# Reshaping a minibinder on an Hpt domain

The surface under our binder was a largely helical face of an Hpt domain protein from Collimonas. Nonpolar side chains ran down its middle, with polar and charged ones around the rim. Every structure and effect described here came from computational prediction, and none was confirmed by experiment.

The target sequence: MFLKHSYNDKSVFVDLCKLFLQVGGEQFARLKSAVQAGNVSATTQECHALKGTLLISGADAAVRLLDQIEIEFNRKKRVCTTEKIIELQNEIMLTLDEVRDFLVELESLELQY

The starting minibinder, 78 residues long: SFFSLKKKAFARIEELKEEIEEISSNGNISDKVKRKLDFIIEFLEAFLKDGFLSEDTLIQILRVLEKVQKLIDPAAKQ

At the outset, the binder's second helix laid Phe39, Ile40, Phe43, Leu44 and Phe47 across target residues including Val12, Leu16, Phe20 and Ile56. The following loop reached the target's Gln27 and Arg30, and the third helix ran past its Gln22 and Asp15. Each trial began from the best design so far, which we will call the parent sequence.

## Trial 1: K36S + F43L

We scored K36S + F43L, and the verdict was a predicted gain. In the binder's second helix, Lys36 had made no steady contact, whereas serine rested against the target's Tyr7. Leu43 kept phenylalanine's partners, the target's Leu16, Phe20 and Ile56, and added Phe2. Nearby, binder Phe39 gained the target's Phe2, His5 and Leu16, perhaps because its smaller neighbor let the helix settle. Both replacements were carried forward.

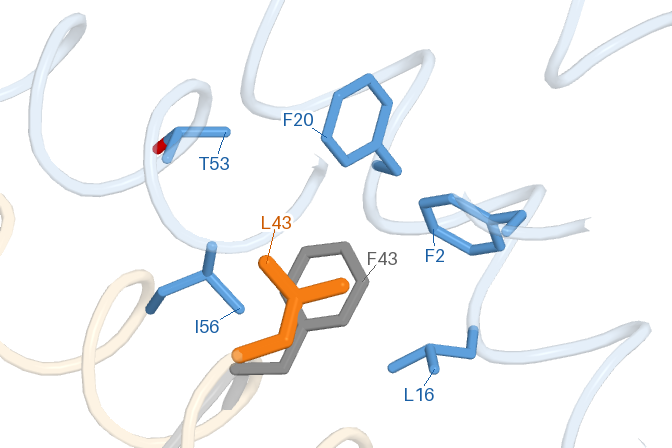
F43L beside target Phe2, Leu16, Phe20, Thr53 and Ile56, with the old side chain gray, the new one orange and the target's residues blue. Only one of the repeated predictions is pictured each time, with dashes for its possible hydrogen bonds; some don't hold up in repeat predictions, and the text doesn't count them.

## Trial 2: L43F

Computed against the parent sequence, L43F came out negative for binding. With the ring restored, binder position 43 lost the target's Phe2, and binder Phe39 lost the target's Leu16. Because Ser36 stayed in place, this trial isolated a preference for leucine, which probably fitted this nonpolar patch better than a broad, rigid ring.

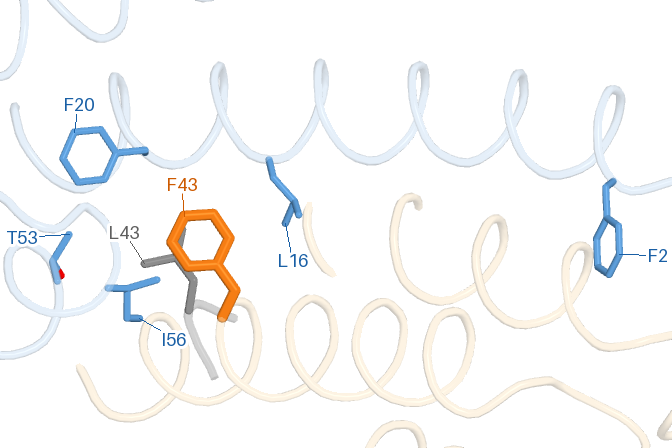
L43F with target Phe2, Leu16, Phe20, Thr53 and Ile56.

## Trial 3: E42F + L43Y

Relative to the parent sequence, E42F + L43Y seemed to disfavor complex formation in the model. Binder Glu42 had leaned on the target's Ile56, but phenylalanine found no steady partner. Tyr43 held the target's Phe20 and Ile56 while giving up Phe2 and Leu16, and binder Phe39 lost contacts too. Added bulk had bought less packing, though we could not blame either ring alone.

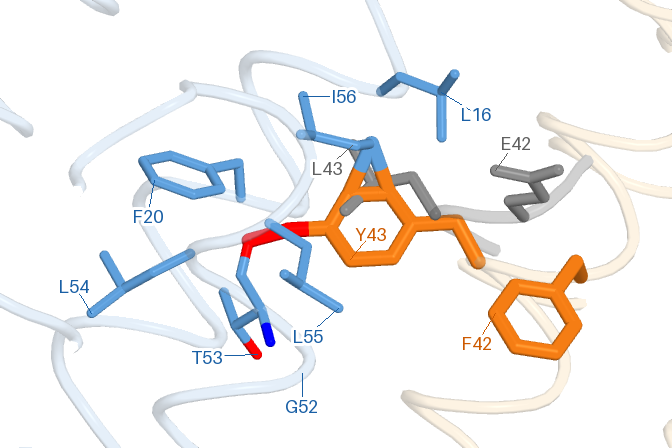
L43Y and E42F near target Leu16, Phe20, Thr53 and Ile56.

## Trial 4: I40V + T57N

When I40V + T57N was scored, the prediction was a gain. Binder Val40 touched the same target residues as isoleucine had: Val12, Phe13 and Leu16. In the binder's third helix, Thr57 had hydrogen-bonded to the target's Gln22. Asparagine kept that bond, added one to Glu26, and lay against Leu19 and Val23. An amide can both donate and accept hydrogen bonds, which plausibly suited this rim, but neither replacement was tested alone. Both joined the parent sequence.

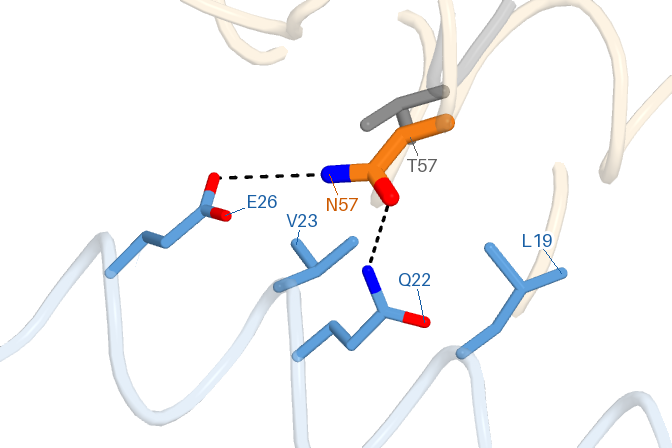
T57N with target Leu19, Gln22, Val23 and Glu26.

## Trial 5: V40I + L43F

The computed outcome for V40I + L43F was strongly negative for binding. In the parent sequence, binder Val40 covered the target's Val12, Phe13 and Leu16, while Leu43 covered Leu16, Phe20, Thr53 and Ile56. With both enlarged, no reliable bound structure emerged. Crowding was conceivable, but the starting design had held both larger residues, so size alone was an incomplete explanation.

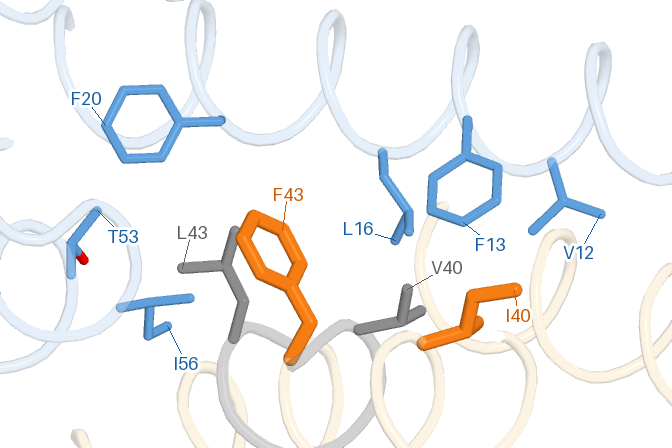
L43F and V40I near target Val12, Phe13, Leu16, Phe20 and Ile56.

## Trial 6: S36A + K67Y

Compared with the parent sequence, S36A + K67Y was predicted to disfavor the complex heavily. Binder Ser36 had been touching the target's Phe13, and Lys67 had formed a hydrogen bond to the target's Ser11 and a salt bridge to Asp15. The variant could not be placed with confidence. Tyrosine lacks the charge for that bridge, a possible cause that we could not separate from the loss of serine.

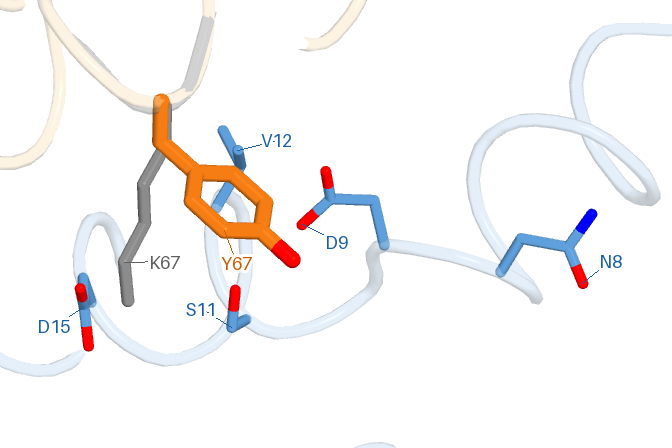
K67Y, laid onto the earlier design's pose, near target Asp9, Ser11, Val12 and Asp15.

## Trial 7: L43M + F47E

Scoring L43M + F47E gave a large predicted loss, with no trustworthy binding geometry. Binder Leu43 had occupied the central patch, and Phe47 had spread over the target's Leu19, Phe20, Val23 and Thr53. Glutamate would trade that broad packing for a charge on a mostly nonpolar surface. This seemed the likelier problem, although methionine's own effect remained unknown.

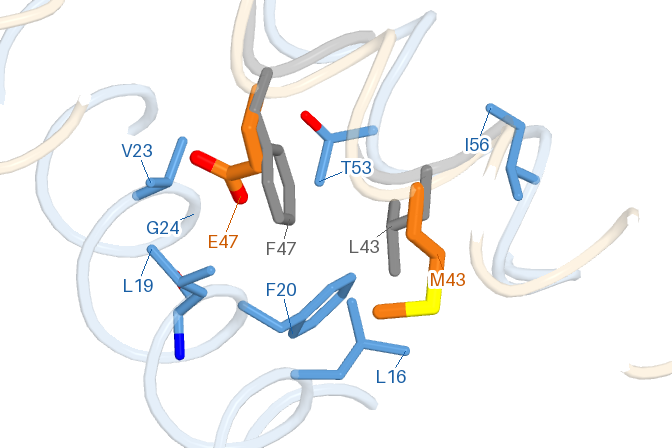
L43M and F47E, laid onto the earlier design's pose, near target Leu16, Leu19, Phe20, Val23 and Ile56.

## Trial 8: L71V

Against the parent sequence, L71V computed as positive for binding. Late in the binder's third helix, Leu71 had touched the target's His5 and Asp9, with a backbone hydrogen bond to His5. Valine kept Asp9 and exchanged His5 for Tyr7. A shorter side chain may have sat more easily at this edge, but the contacts did not clearly explain the gain. Val71 was carried forward.

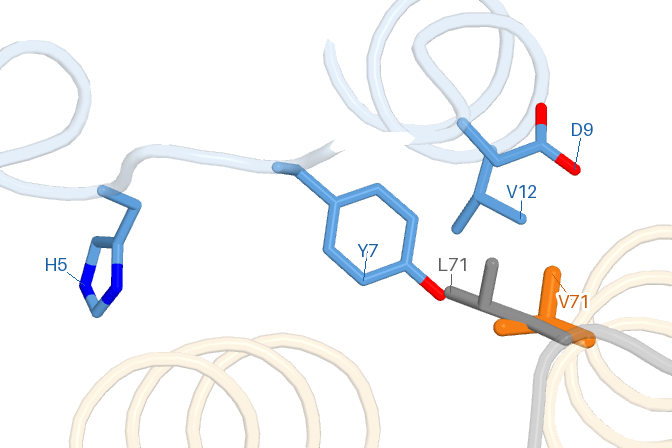
L71V with target His5, Tyr7, Asp9 and Val12.

## Trial 9: L43Y + N57Q

In the prediction, L43Y + N57Q appeared to work strongly against complex formation. Binder Tyr43 kept all of leucine's partners and even hydrogen-bonded to the backbone of the target's Thr53 and Ser57. However, binder Gln57 lost asparagine's bond to the target's Gln22 and its packing on Leu19 and Val23, though it still bonded to Glu26. Binder Phe47 also left the target's Thr53. New hydrogen bonds, we saw, did not guarantee a better design.

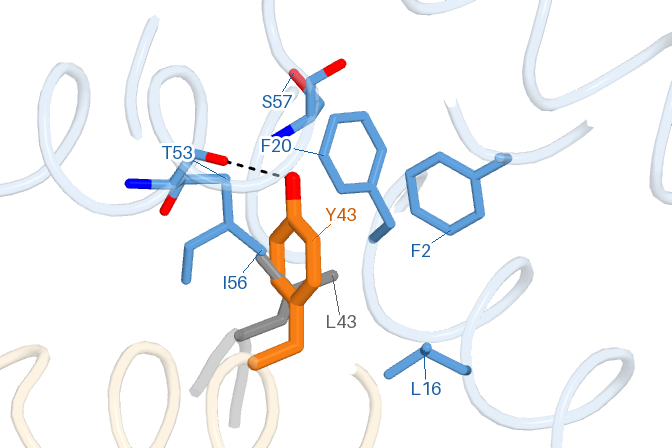
L43Y with target Phe2, Leu16, Phe20, Thr53, Ile56 and Ser57.

## Trial 10: S36Y + F39Y

The verdict on S36Y + F39Y was a large predicted loss. Binder Ser36 had hydrogen-bonded to the target's His5 and touched Phe13; tyrosine instead lay on Ser6 and Tyr7 and bonded to Phe13's backbone. Binder position 39 lost the target's Met1 and Phe13, and Val40 lost Phe13 too. Together, the tyrosines seemed to disrupt packing around that target ring.

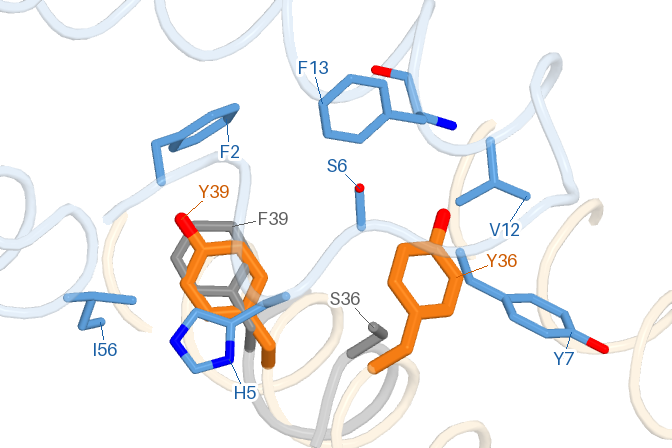
F39Y and S36Y near target Phe2, His5, Ser6, Tyr7, Phe13 and Ile56.

## Trial 11: L43E

Computed against the parent sequence, L43E was negative for binding. Binder Glu43 retained the target's Phe20 and Ile56 but lost Phe2, Leu16 and Thr53. A carboxylate is costly to remove from water, and this patch probably offered little in return.

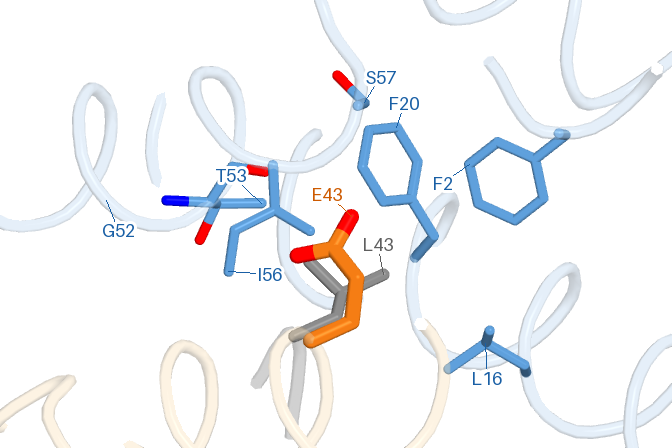
L43E with target Phe2, Leu16, Phe20, Thr53 and Ile56.

## Trial 12: L43Q + L53M

L43Q + L53M seemed to leave predicted complex formation about unchanged. Binder Gln43 lost the target's Phe2 and Ile56, but kept Leu16 and Phe20 and hydrogen-bonded to Thr53's backbone. In the binder's loop, Met53 packed against the target's Val23, which leucine had only grazed. Either the neutral amide was tolerated or methionine compensated for it. The parent sequence stayed as it was.

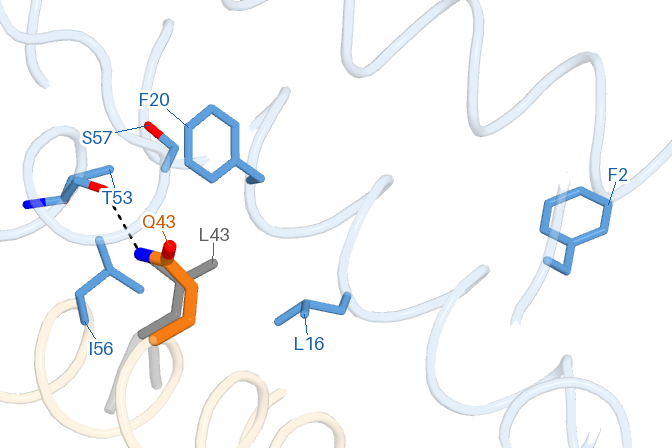
L43Q with target Phe2, Leu16, Phe20, Thr53, Ile56 and Ser57.

## Trial 13: F39Y

Scored alone, F39Y gave a predicted loss. Binder Tyr39 gained the target's Ser57 but again gave up Met1 and Phe13. Just one hydroxyl separated the two rings, suggesting that this mostly nonpolar site suited the plain one.

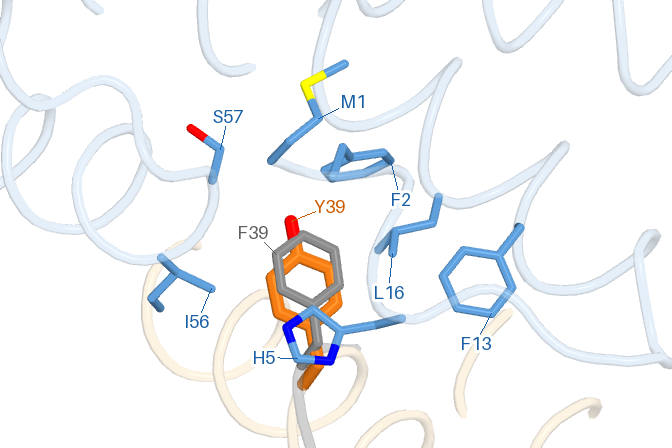
F39Y with target Met1, Phe2, His5, Phe13, Leu16, Ile56 and Ser57.

## Trial 14: L37S + K67I

For L37S + K67I, the computed outcome was sharply negative for binding. Binder position 37, in the second helix, exchanged packing on the target's Tyr7 for hydrogen bonds to it. Binder Ile67 touched the target's Val12 but lost lysine's links to Ser11 and Asp15. As in trial 6, removing that charge accompanied a large setback, though again alongside another replacement.

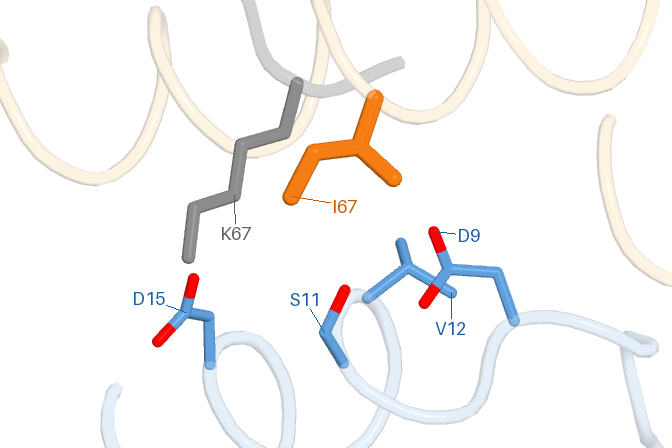
K67I with target Asp9, Ser11, Val12 and Asp15.

## Trial 15: L43I

Relative to the parent sequence, L43I was expected to disfavor the complex. Binder Ile43 kept the target's Phe2, Leu16 and Ile56 but lost Phe20 and Thr53. Isoleucine matches leucine in size and branches closer to the backbone, so shape apparently mattered here as well as hydrophobicity.

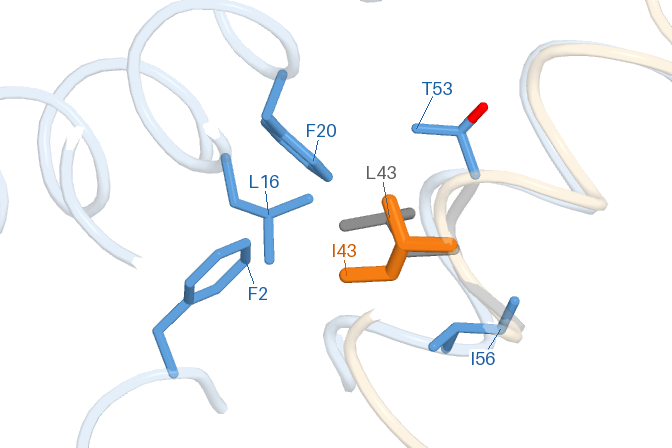
L43I with target Phe2, Leu16, Phe20, Thr53 and Ile56.

## Trial 16: E42Q

We scored E42Q, and the predicted verdict was neutral. Binder Glu42 had only brushed the target's Ile56, while glutamine packed against it. Charge seemed to matter little at this peripheral position, and the replacement was not kept.

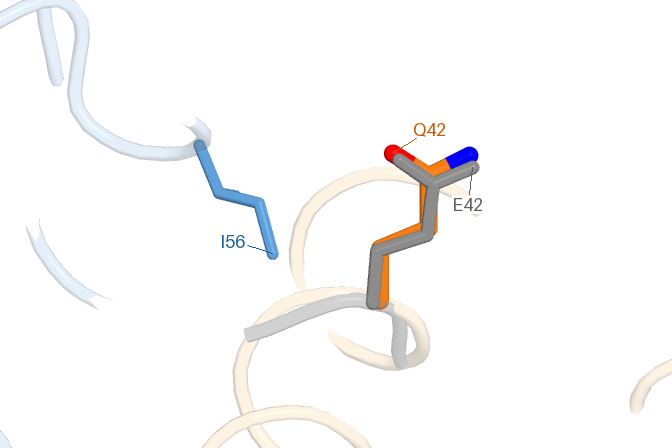
E42Q beside target Ile56.

## Trial 17: F52G

Computed against the parent sequence, F52G was positive for binding. In the binder's loop, Phe52 had rested on the target's Arg30, Gln45 and Glu46. Glycine surrendered that packing but made a backbone hydrogen bond to Arg30, and binder Asp50 gained packing on the target's Gln27. Removing the ring may have let the loop nestle against this polar rim. Gly52 was carried forward.

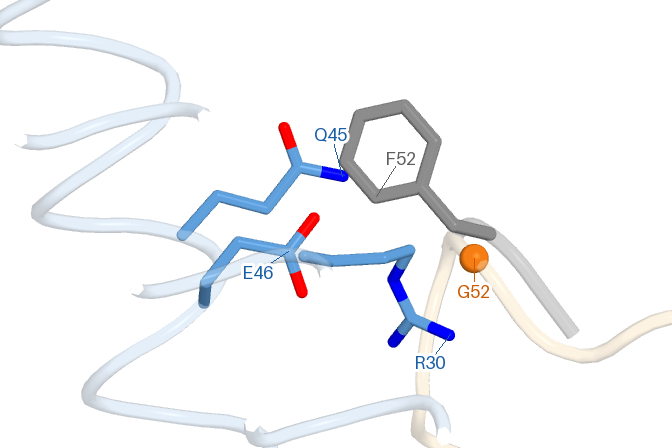
F52G with target Arg30, Gln45 and Glu46.

## Trial 18: E42W + L43H

In the model, E42W + L43H seemed to disfavor complex formation strongly. Binder Trp42 had no steady partner, where glutamate had skimmed the target's Ile56. His43 kept Ile56 and reached the target's Leu55 but abandoned Leu16 and Phe20. Binder Asp50 also lost its hydrogen bond to the target's Gln27 and salt bridge to Arg30, so the disturbance apparently spread to the loop.

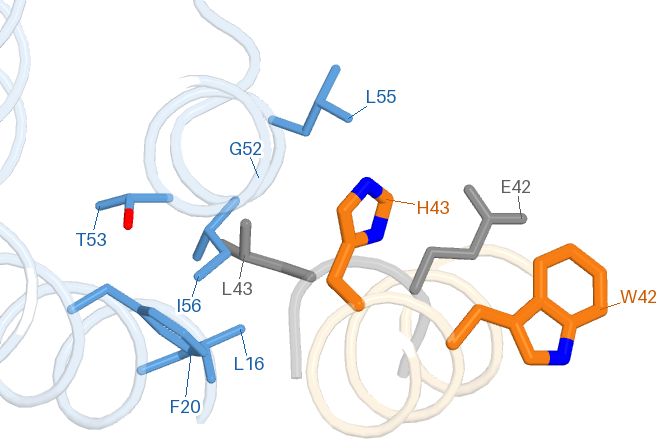
L43H and E42W near target Leu16, Phe20, Thr53, Leu55 and Ile56.

## The resulting design

The best design came from trial 17 and carried K36S + I40V + F43L + F52G + T57N + L71V. Its predicted binding was far better than the starting design's, and its interface was modelled with confidence.

The final sequence: SFFSLKKKAFARIEELKEEIEEISSNGNISDKVKRSLDFVIELLEAFLKDGGLSEDNLIQILRVLEKVQKVIDPAAKQ

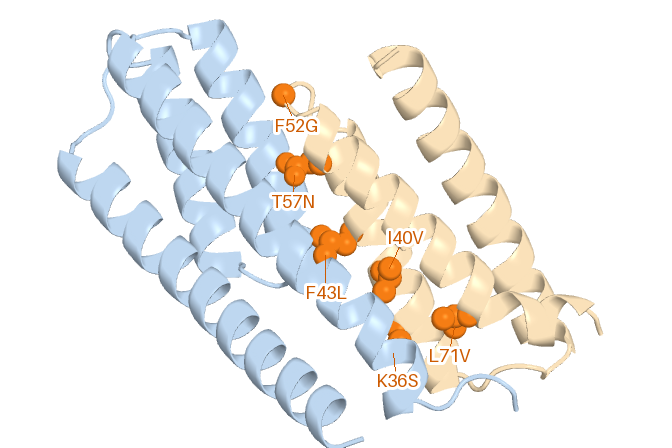
The whole final complex, with the target pale blue, the binder pale orange and side chains that differ from the start as orange spheres.

## What this target wanted from a binder

The predictions favored a closely fitted nonpolar center. Binder Phe39, Val40, Leu43, Leu44, Phe47 and Ile61 covered the target's strip from Val12 and Phe13 through Leu16, Leu19 and Phe20 to Val23 and Ile56. The clearest preferences were phenylalanine over tyrosine at binder position 39, and leucine over phenylalanine, isoleucine or glutamate at 43.

Around the rim, the favored designs matched polar partners: binder Asp50 with target Gln27 and Arg30, binder Asn57 with target Gln22 and Glu26, and binder Lys67 with target Ser11 and Asp15. Smaller residues were favored at binder positions 52 and 71, glycine and valine respectively, while serine at 36 and valine at 40 had support only in combinations.

The predictions argued against rings or a negative charge at binder position 43. With less certainty, since those replacements came in pairs, they also discouraged bulky aromatics at 36 and 42, a charge at 47, a longer amide at 57 and giving up the lysine at 67.